Interviewer: The target is a GGDEF domain-containing protein from Alphaproteobacteria: MTHVLAHMEGLTTPSLIVLHLVNADDIRRRLGRNALDGVLIHVSSVIDTILEPTDVAGSLGGNDFGLIQLVSDLTLAQNKAKDLVQAIAAAPFQWQGKITPLETMAGVATLATTETPEAALIAADKDLISGPGFISGEDETP

The starting minibinder is: MDVEEEAVEFLLEIFEVRFERESGKPVERVSFRVREEGDSEFYEFYFEVDGEEHEFFIFRKLQ

Predicted complex (target, then binder):
Amino acid sequence: MTHVLAHMEGLTTPSLIVLHLVNADDIRRRLGRNALDGVLIHVSSVIDTILEPTDVAGSLGGNDFGLIQLVSDLTLAQNKAKDLVQAIAAAPFQWQGKITPLETMAGVATLATTETPEAALIAADKDLISGPGFISGEDETP
Amino acid sequence: MDVEEEAVEFLLEIFEVRFERESGKPVERVSFRVREEGDSEFYEFYFEVDGEEHEFFIFRKLQ
């Protein structure tokens, strides 16, 4: 009897998740910059509620957020990204008594296939631009 | 540097790369502060770009 299954355990790699607040410009135009700043703080607090102990998150500017999952793989990253998008949508922001819907998109990249911060960002941005689960025929490649 | 500190540095480098790409100007690190709030730890980084100060923050769970 072989114990070959022991060699399959624990193969993980870090991943990068990029979140983009899709309606940020609309919020800024309708409600002003102070409201947008409040939204960014609110989104940060939502992200913080679902961090794993080894996750690291931060604001990236451009109304985007980044998350590094140290213990990850492509499937874990994709599932976490979905969870983040859903959590943000389920936690509406309120400004001056008015409910402000929040819309985010996410892209992911495993760091085992990307060796530099620039390469990781490019890969995650490319995945984000592909859209949330819809892949059209590739008439033009990015 | 432990693995979590490497992740913080990596995300900070991602921010720097992105900011330099968007602005076309180099980013210079100025300072940072660490604070604890609830069960989380916040790193507040301050950068200078073209004579103007900018803030970036990173957060993670306290162990």
């Amino acid at each position: 009897m072989t114990h070959v299954l022991a060699h399959m355990e624990g193969l993980t790699t870090p991943s990068l998740i990029v979140l983009h607040l899709v309606n940020a410009d609309d919020i800024r135009r309708r409600l002003g910059r102070n409201a947008l700043d409040g939204v960014l703080i609110h989104v940060s607090s939502v992200i913080d509620t679902i961090l794993e102990p080894t996750d690291v998150a931060g604001s990236l500017g451009g109304n985007d957020f980044g998350l590094i999952q140290l213990v990850s793989d492509l499937t874990l990253a994709q599932n976490k990204a979905k969870d983040l998008v859903q959590a943000i949508a389920a936690a509406p922001f309120q400004w001056q008594g008015k409910i402000t819907p929040l819309e985010t998109m996410a892209g992911v990249a495993t760091l085992a296939t990307t060796e530099t911060p620039e390469a990781a960002l490019i890969a995650a941005d490319k995945d984000l631009i592909s859209g949330p689960g819809f892949i059209s025929g590739e008439d033009e490649t990015p | 540097m432990d693995v979590e500190e490497e992740a913080v540095e990596f995300l900070l480098e991602i921010f720097e790369v992105r900011f330099e790409r968007e602005s076309g100007k180099p980013v210079e690190r100025v300072s940072f502060r660490v604070r604890e709030e609830g069960d989380s730890e916040f790193y507040e980084f301050y950068f200078e770009v073209d004579g103007e100060e900018h803030e970036f923050f990173i957060f993670r769970k306290l162990q």

Designer: All structures and outcomes here are computed, with no experiment behind them.

Interviewer: The first mutant changes binder phenylalanine 10 to tryptophan, leucine 11 to isoleucine, glutamate 13 to tyrosine and glutamine 63 to lysine. What do the old residues touch?

Designer: In the binder's helix, Phe10 meets target Leu111, Thr116, Pro117 and Ala120, and Leu11 meets target Val56, Ala57, Gly66 and Ile68. The mutant is predicted to destabilize the complex greatly. Trp10 gains target Ile68 but loses Thr116 and Ala120, while Ile11 loses Val56 and Ala57. Shape seems to matter alongside hydrophobicity.

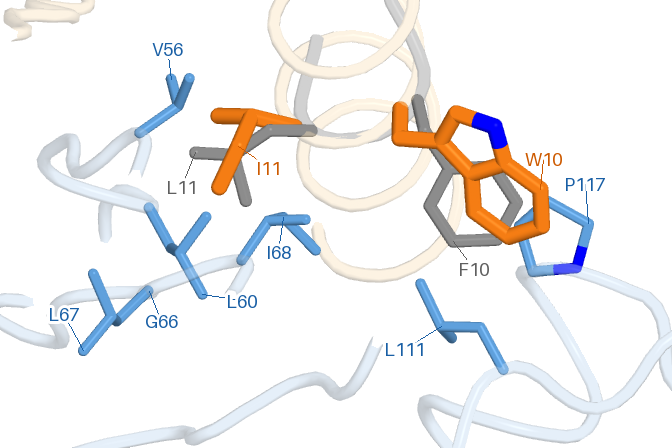
Phenylalanine 10 to tryptophan and leucine 11 to isoleucine near target Ile68 and Pro117, with old side chains gray, new ones orange and the target blue. Dashes in these pictures mark polar contacts in a single prediction; the description keeps to bonds found in a majority of the models.

Interviewer: Back on the starting design, what about leucine 11 to histidine, arginine 18 to glutamate, phenylalanine 57 to leucine and phenylalanine 59 to valine?

Designer: Arg18 forms a salt bridge with target Asp64. Phe59, on the binder's third strand, nestles among target Ser44, Ile47, Asp48, Leu51, Ala57 and Gly58. Strong destabilization is predicted. His11 finds backbone hydrogen bonds, but the bridge and position 59's packing vanish, probably outweighing them.

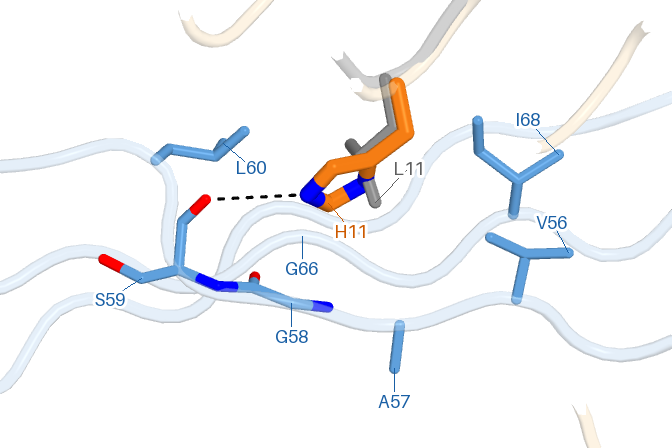
Leucine 11 to histidine beside target Gly58 and Ser59.

Interviewer: And valine 3 to arginine, phenylalanine 15 to leucine, serine 40 to proline and phenylalanine 59 to glutamine?

Designer: Phe15 touches target Leu60, and Ser40 hydrogen-bonds to target Asp48. These swaps are predicted to destabilize the complex severely. Pro40 loses that bond. Gln59 bonds to target Ser44, likely a poor substitute for a ring in this largely hydrophobic pocket.

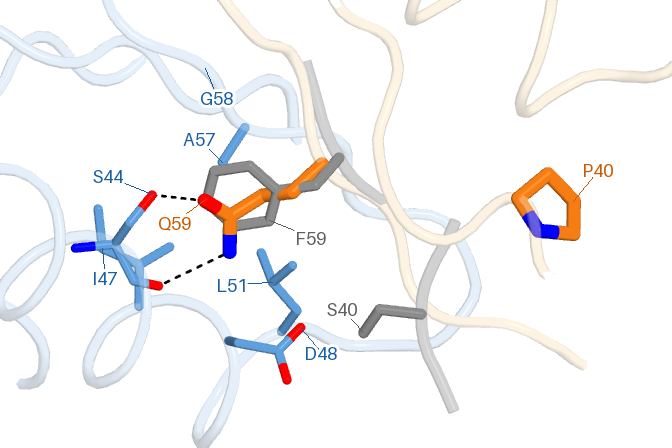
Phenylalanine 59 to glutamine and serine 40 to proline near target Ser44 and Asp48.

Interviewer: How about alanine 7 to asparagine, glutamate 13 to leucine, isoleucine 14 to valine and arginine 18 to phenylalanine?

Designer: Ala7 lies against target Val56, Ile68 and Leu70, and Ile14 against target Leu16, Leu60, Pro117 and Leu121. The prediction is a much less stable complex. The shorter Val14 misses Leu60 and Leu121, and Phe18 cannot form the salt bridge. Both may contribute.

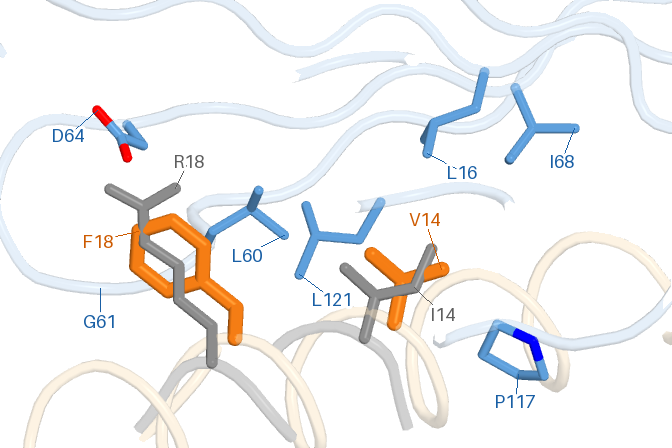
Arginine 18 to phenylalanine and isoleucine 14 to valine near target Leu60, Asp64 and Leu121.

Interviewer: What of glutamate 4 to proline, glutamate 13 to threonine, arginine 18 to threonine and phenylalanine 56 to leucine?

Designer: Glu4 touches target Leu70, and Arg18 stretches along target Leu60 and Leu121. This mutant is predicted to destabilize the complex markedly. Pro4 makes no lasting contact, and Thr18 seems too short to replace arginine's packing, besides lacking its charge.

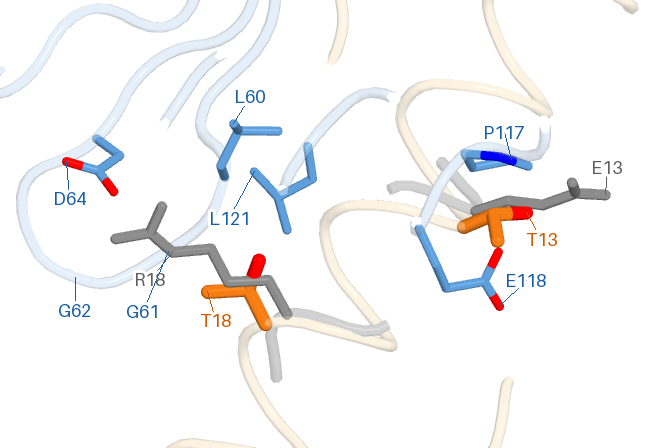
Arginine 18 to threonine and glutamate 13 to threonine near target Asp64 and Pro117.

Interviewer: Next come glutamate 13 to tyrosine, phenylalanine 59 to tryptophan, arginine 60 to phenylalanine and glutamine 63 to methionine.

Designer: Glu13 rests on target Pro117, Phe59 fills its pocket, and Arg60 touches target Val56. Predicted stability falls steeply. Tyr13 and Trp59 add hydrogen bonds to target Glu118 and Asp48, but binder Glu4, Ala7 and Val8 lose contacts. Perhaps the added bulk shifts the helix.

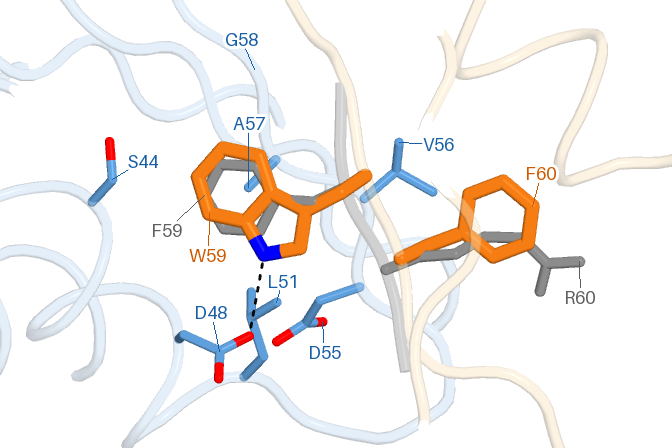
Phenylalanine 59 to tryptophan and arginine 60 to phenylalanine near target Asp48 and Val56.

Interviewer: And glutamate 4 to serine, phenylalanine 10 to methionine, glutamate 13 to lysine and phenylalanine 15 to leucine?

Designer: Phe10 and Phe15 cover target Pro117 and Leu60, respectively. The set is predicted to destabilize the complex. Leu15 keeps its partner, but Met10 moves toward target Pro14, Ile68 and Leu70, suggesting a flexible chain holds the ring's place poorly.

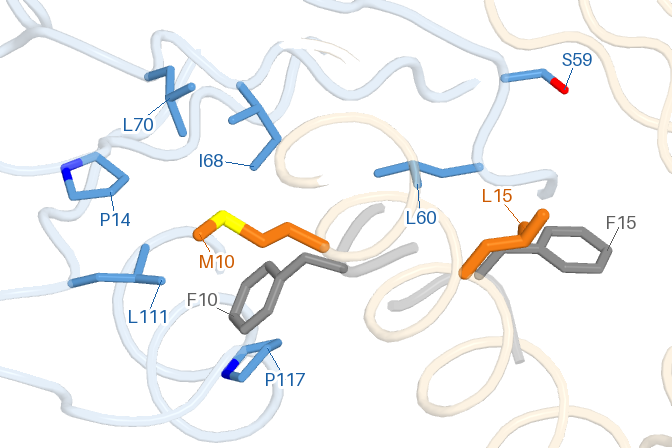
Phenylalanine 10 to methionine and phenylalanine 15 to leucine near target Ile68 and Leu60.

Interviewer: What happens with alanine 7 to glycine, leucine 11 to arginine, glutamate 13 to proline and isoleucine 14 to valine?

Designer: All four sit in the helix, together spanning target Val56 to Pro117. Severe destabilization is predicted, and no reliable binding arrangement emerges. Glycine and proline may weaken the helix, while arginine would bring charge into a hydrophobic patch.

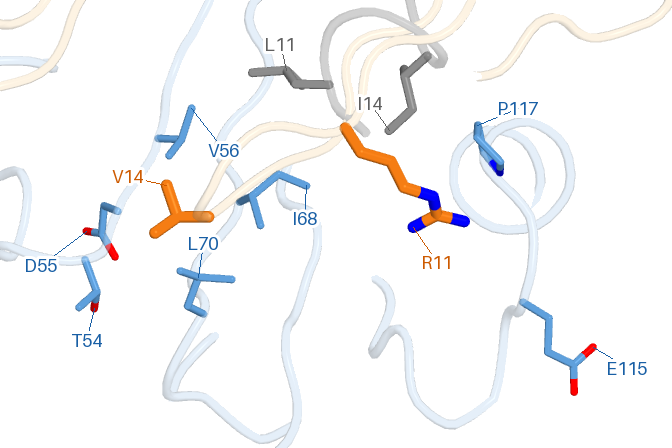
Isoleucine 14 to valine and leucine 11 to arginine, overlaid on the earlier pose near target Val56 and Ile68.

Interviewer: Then valine 3 to isoleucine, glutamate 13 to glutamine, phenylalanine 15 to leucine and phenylalanine 59 to isoleucine?

Designer: Val3 touches target Leu70, and Phe59 reaches target Ser44 and Ile47. These are predicted to destabilize the complex substantially. Ile59 packs only against target Asp48 and Leu51, apparently underfilling the pocket.

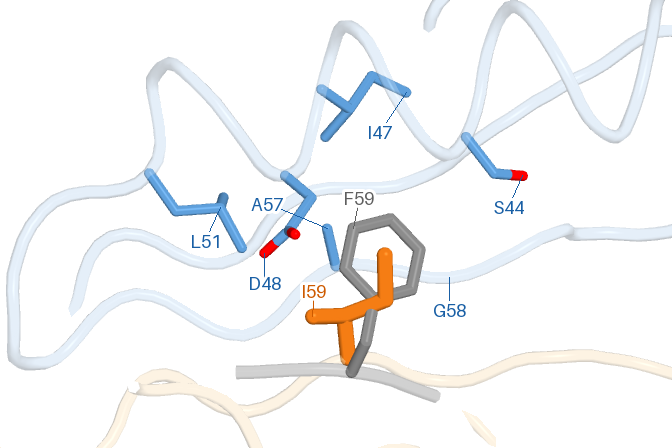
Phenylalanine 59 to isoleucine near target Ile47, Asp48 and Leu51.

Interviewer: What about phenylalanine 10 to methionine, arginine 18 to isoleucine, phenylalanine 57 to histidine and phenylalanine 59 to isoleucine?

Designer: Phe57 touches target Ser44, and its backbone pairs with target Ser59, as Phe59's does with target Ala57. A less stable complex is predicted. His57 loses its pairing, Ile59 its packing and Ile18 the salt bridge. The contacts don't explain why this costs less than the previous mutant.

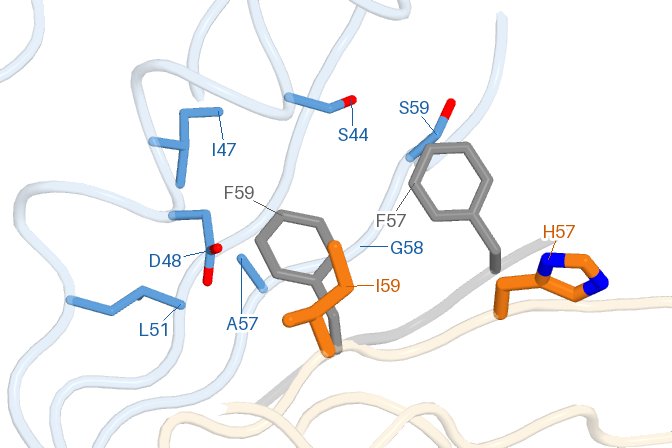
Phenylalanine 59 to isoleucine and phenylalanine 57 to histidine near target Ala57 and Ser59.

Interviewer: And valine 3 to proline, arginine 18 to alanine, phenylalanine 57 to tryptophan and phenylalanine 59 to tryptophan?

Designer: Both phenylalanines touch target Ser44, and Arg18 pairs with target Asp64. The swaps are predicted to destabilize the complex heavily. Both tryptophans keep their backbone bonds, but Ala18 gives up the bridge and most packing, a plausible cause.

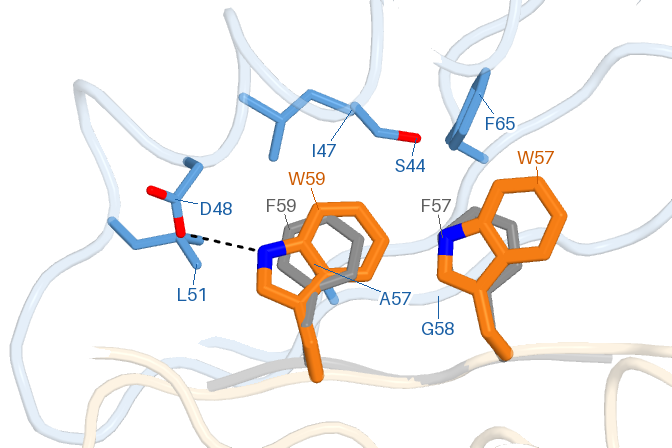
Phenylalanines 59 and 57 to tryptophan near target Ser44 and Asp48.

Interviewer: How do glutamate 4 to serine, leucine 11 to valine, phenylalanine 15 to glutamate and isoleucine 58 to alanine fare?

Designer: Leu11 and Phe15 cover target Ile68 and Leu60, while Ile58 only grazes the target. Predicted stability drops sharply, leaving no dependable pose. Shrinking one hydrophobic side chain and charging another probably undermines the helix's binding face.

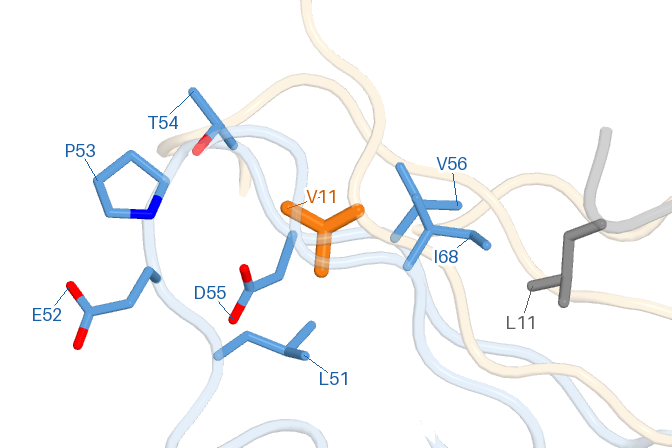
Leucine 11 to valine, overlaid on the earlier pose near target Val56 and Ile68.

Interviewer: What about glutamate 4 to lysine, arginine 18 to lysine, phenylalanine 56 to methionine and arginine 60 to tyrosine?

Designer: In order, the old residues touch target Leu70, Asp64, Ser59 and Val56. This mutant is predicted to stabilize the complex and becomes the working design. Lys18 keeps the bridge and packing, adding a hydrogen bond to target Gly61's backbone. Lys4 bonds to target Pro53's backbone, Tyr60 stays on Val56, and Met56 makes little contact. The extra bonds may help, though no swap is isolated.

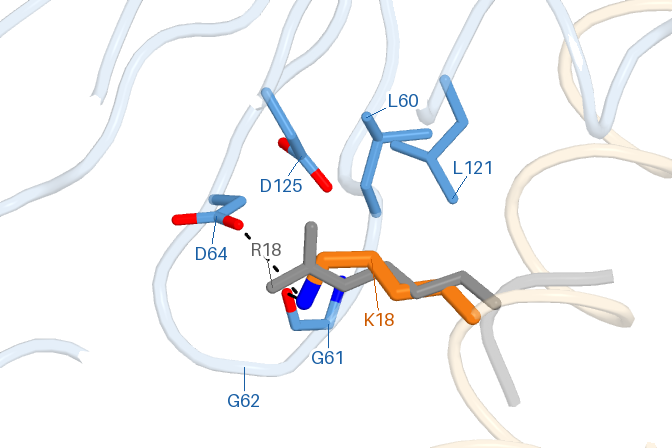
Arginine 18 to lysine near target Gly61 and Asp64.

Interviewer: From there, phenylalanine 10 to leucine, leucine 11 to isoleucine, phenylalanine 15 to valine and arginine 21 to glutamine?

Designer: Phe10 now also touches target Ile68, and Arg21 brushes target Leu121 and Ile122. The combination is predicted to destabilize the complex. Gln21 bonds to target Glu118, but Leu10 retains only Ile68 and Pro117, and Ile11 loses target Gly66. Thinner packing is the likely cost.

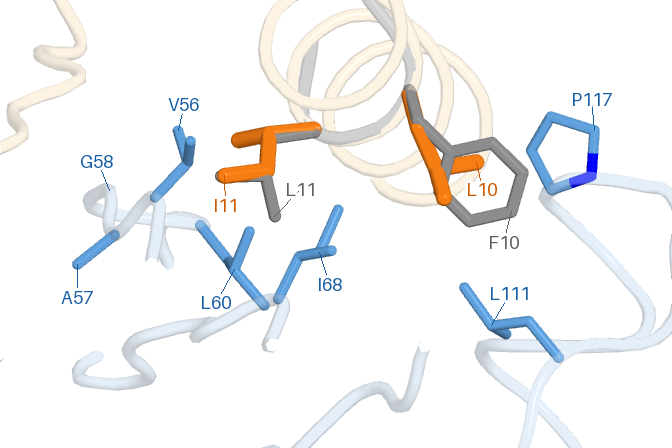
Leucine 11 to isoleucine and phenylalanine 10 to leucine near target Ile68 and Pro117.

Interviewer: And lysine 4 to glutamate, phenylalanine 10 to leucine, glutamate 13 to glycine and glutamine 63 to asparagine?

Designer: Lys4 bonds to target Pro53, while Phe10 and Glu13 flank target Pro117. Predicted stability falls below the working design's. Glu4 loses the bond, Leu10 again covers less, and glycine may loosen the helix.

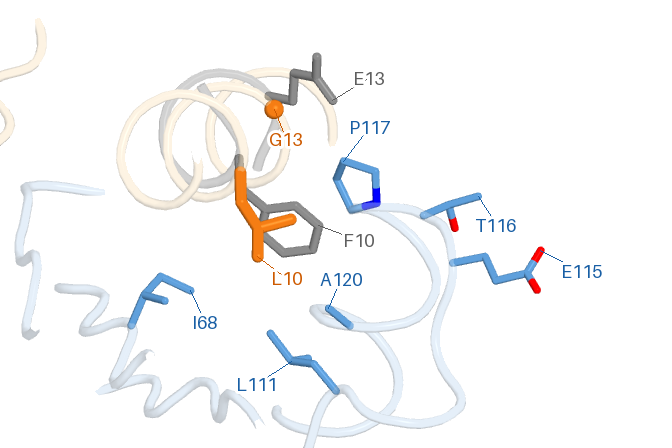
Phenylalanine 10 to leucine and glutamate 13 to glycine near target Leu111 and Pro117.

Interviewer: What of leucine 11 to valine, lysine 18 to tryptophan, phenylalanine 57 to valine and isoleucine 58 to glutamine?

Designer: Leu11 sits on target Val56 and Ile68, and Lys18 holds target Asp64. They are predicted to destabilize the complex drastically, and the binder's placement becomes uncertain. Losing both leucine's reach and lysine's charge could explain it.

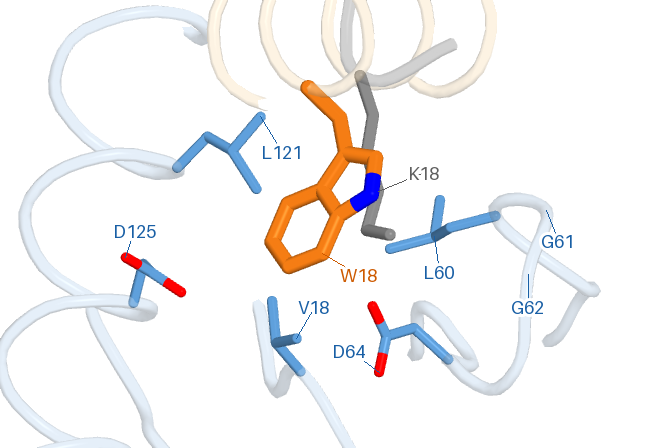
Lysine 18 to tryptophan near target Asp64 and Leu121.

Interviewer: How about valine 3 to proline, phenylalanine 57 to leucine, isoleucine 58 to valine and glutamine 63 to asparagine?

Designer: Val3 touches target Leu70, Phe57 lies against target Ser44 and Ser59, and the others make little contact. These are predicted to stabilize the complex, giving a new working design. Leu57 sheds the packing but keeps its backbone bonds to Ser59, so the ring appears dispensable. Binder Lys4 gains target Val56, though contacts hardly explain the improvement.

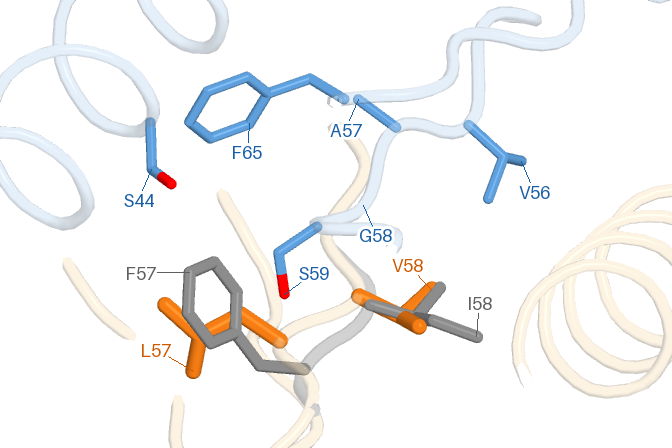
Phenylalanine 57 to leucine and isoleucine 58 to valine near target Val56 and Ser59.

Interviewer: And isoleucine 14 to leucine, valine 30 to threonine, serine 40 to threonine and tyrosine 60 to arginine?

Designer: Ile14 sits among target Leu16, Leu60, Pro117 and Leu121, Ser40 bonds to target Asp48, and Tyr60 touches target Val56. Val30 has no lasting contact. The mutant is predicted to destabilize the complex, so the working design stays. The swapped positions keep their partners, and binder Lys4 loses Val56, leaving the cause unclear.

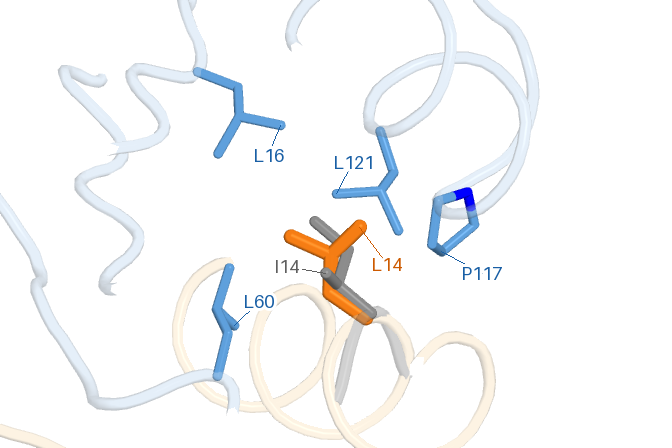
Isoleucine 14 to leucine among target Leu16, Leu60, Pro117 and Leu121.

Interviewer: Which design comes out best?

Designer: The one carrying Pro3, Lys4, Lys18, Met56, Leu57, Val58, Tyr60 and Asn63, with a confidently predicted interface: MDPKEEAVEFLLEIFEVKFERESGKPVERVSFRVREEGDSEFYEFYFEVDGEEHEMLVFYKLN

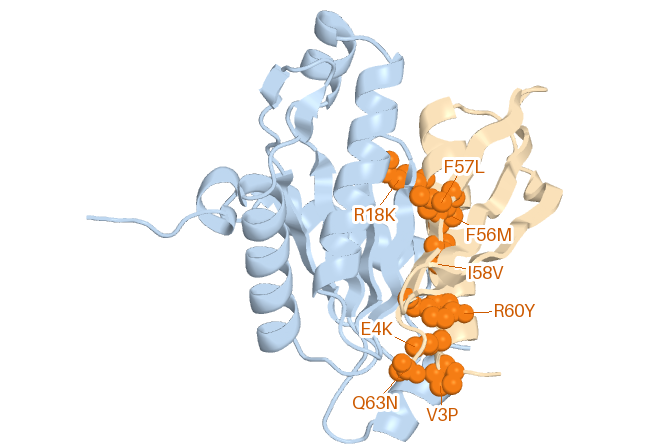
The final complex, with the target pale blue, the binder pale orange and changed side chains as orange spheres.

Interviewer: What does this target want from a binder?

Designer: The predictions favor a hydrophobic helix face beside a paired strand, though grouped swaps leave individual credit uncertain. On the binder's helix, they favor small Ala7, aromatic Phe10 and Phe15, and the particular shapes of Leu11 and Ile14. Position 18 suits a long, positive side chain reaching target Asp64. In the best model, binder Lys4 bonds to target Pro53 and binder Arg21 pairs with target Asp125.

On the strand, they favor backbone bonds from positions 57 and 59 to target Ser59 and Ala57, with Phe59 filling the pocket by target Ile47 and Leu51. Binder Ser40 and Lys61 hold target Asp48. The predictions argue against shrinking or charging the hydrophobic anchors, enlarging them to tryptophan, putting glycine or proline mid-helix, or removing the positive charge at 18.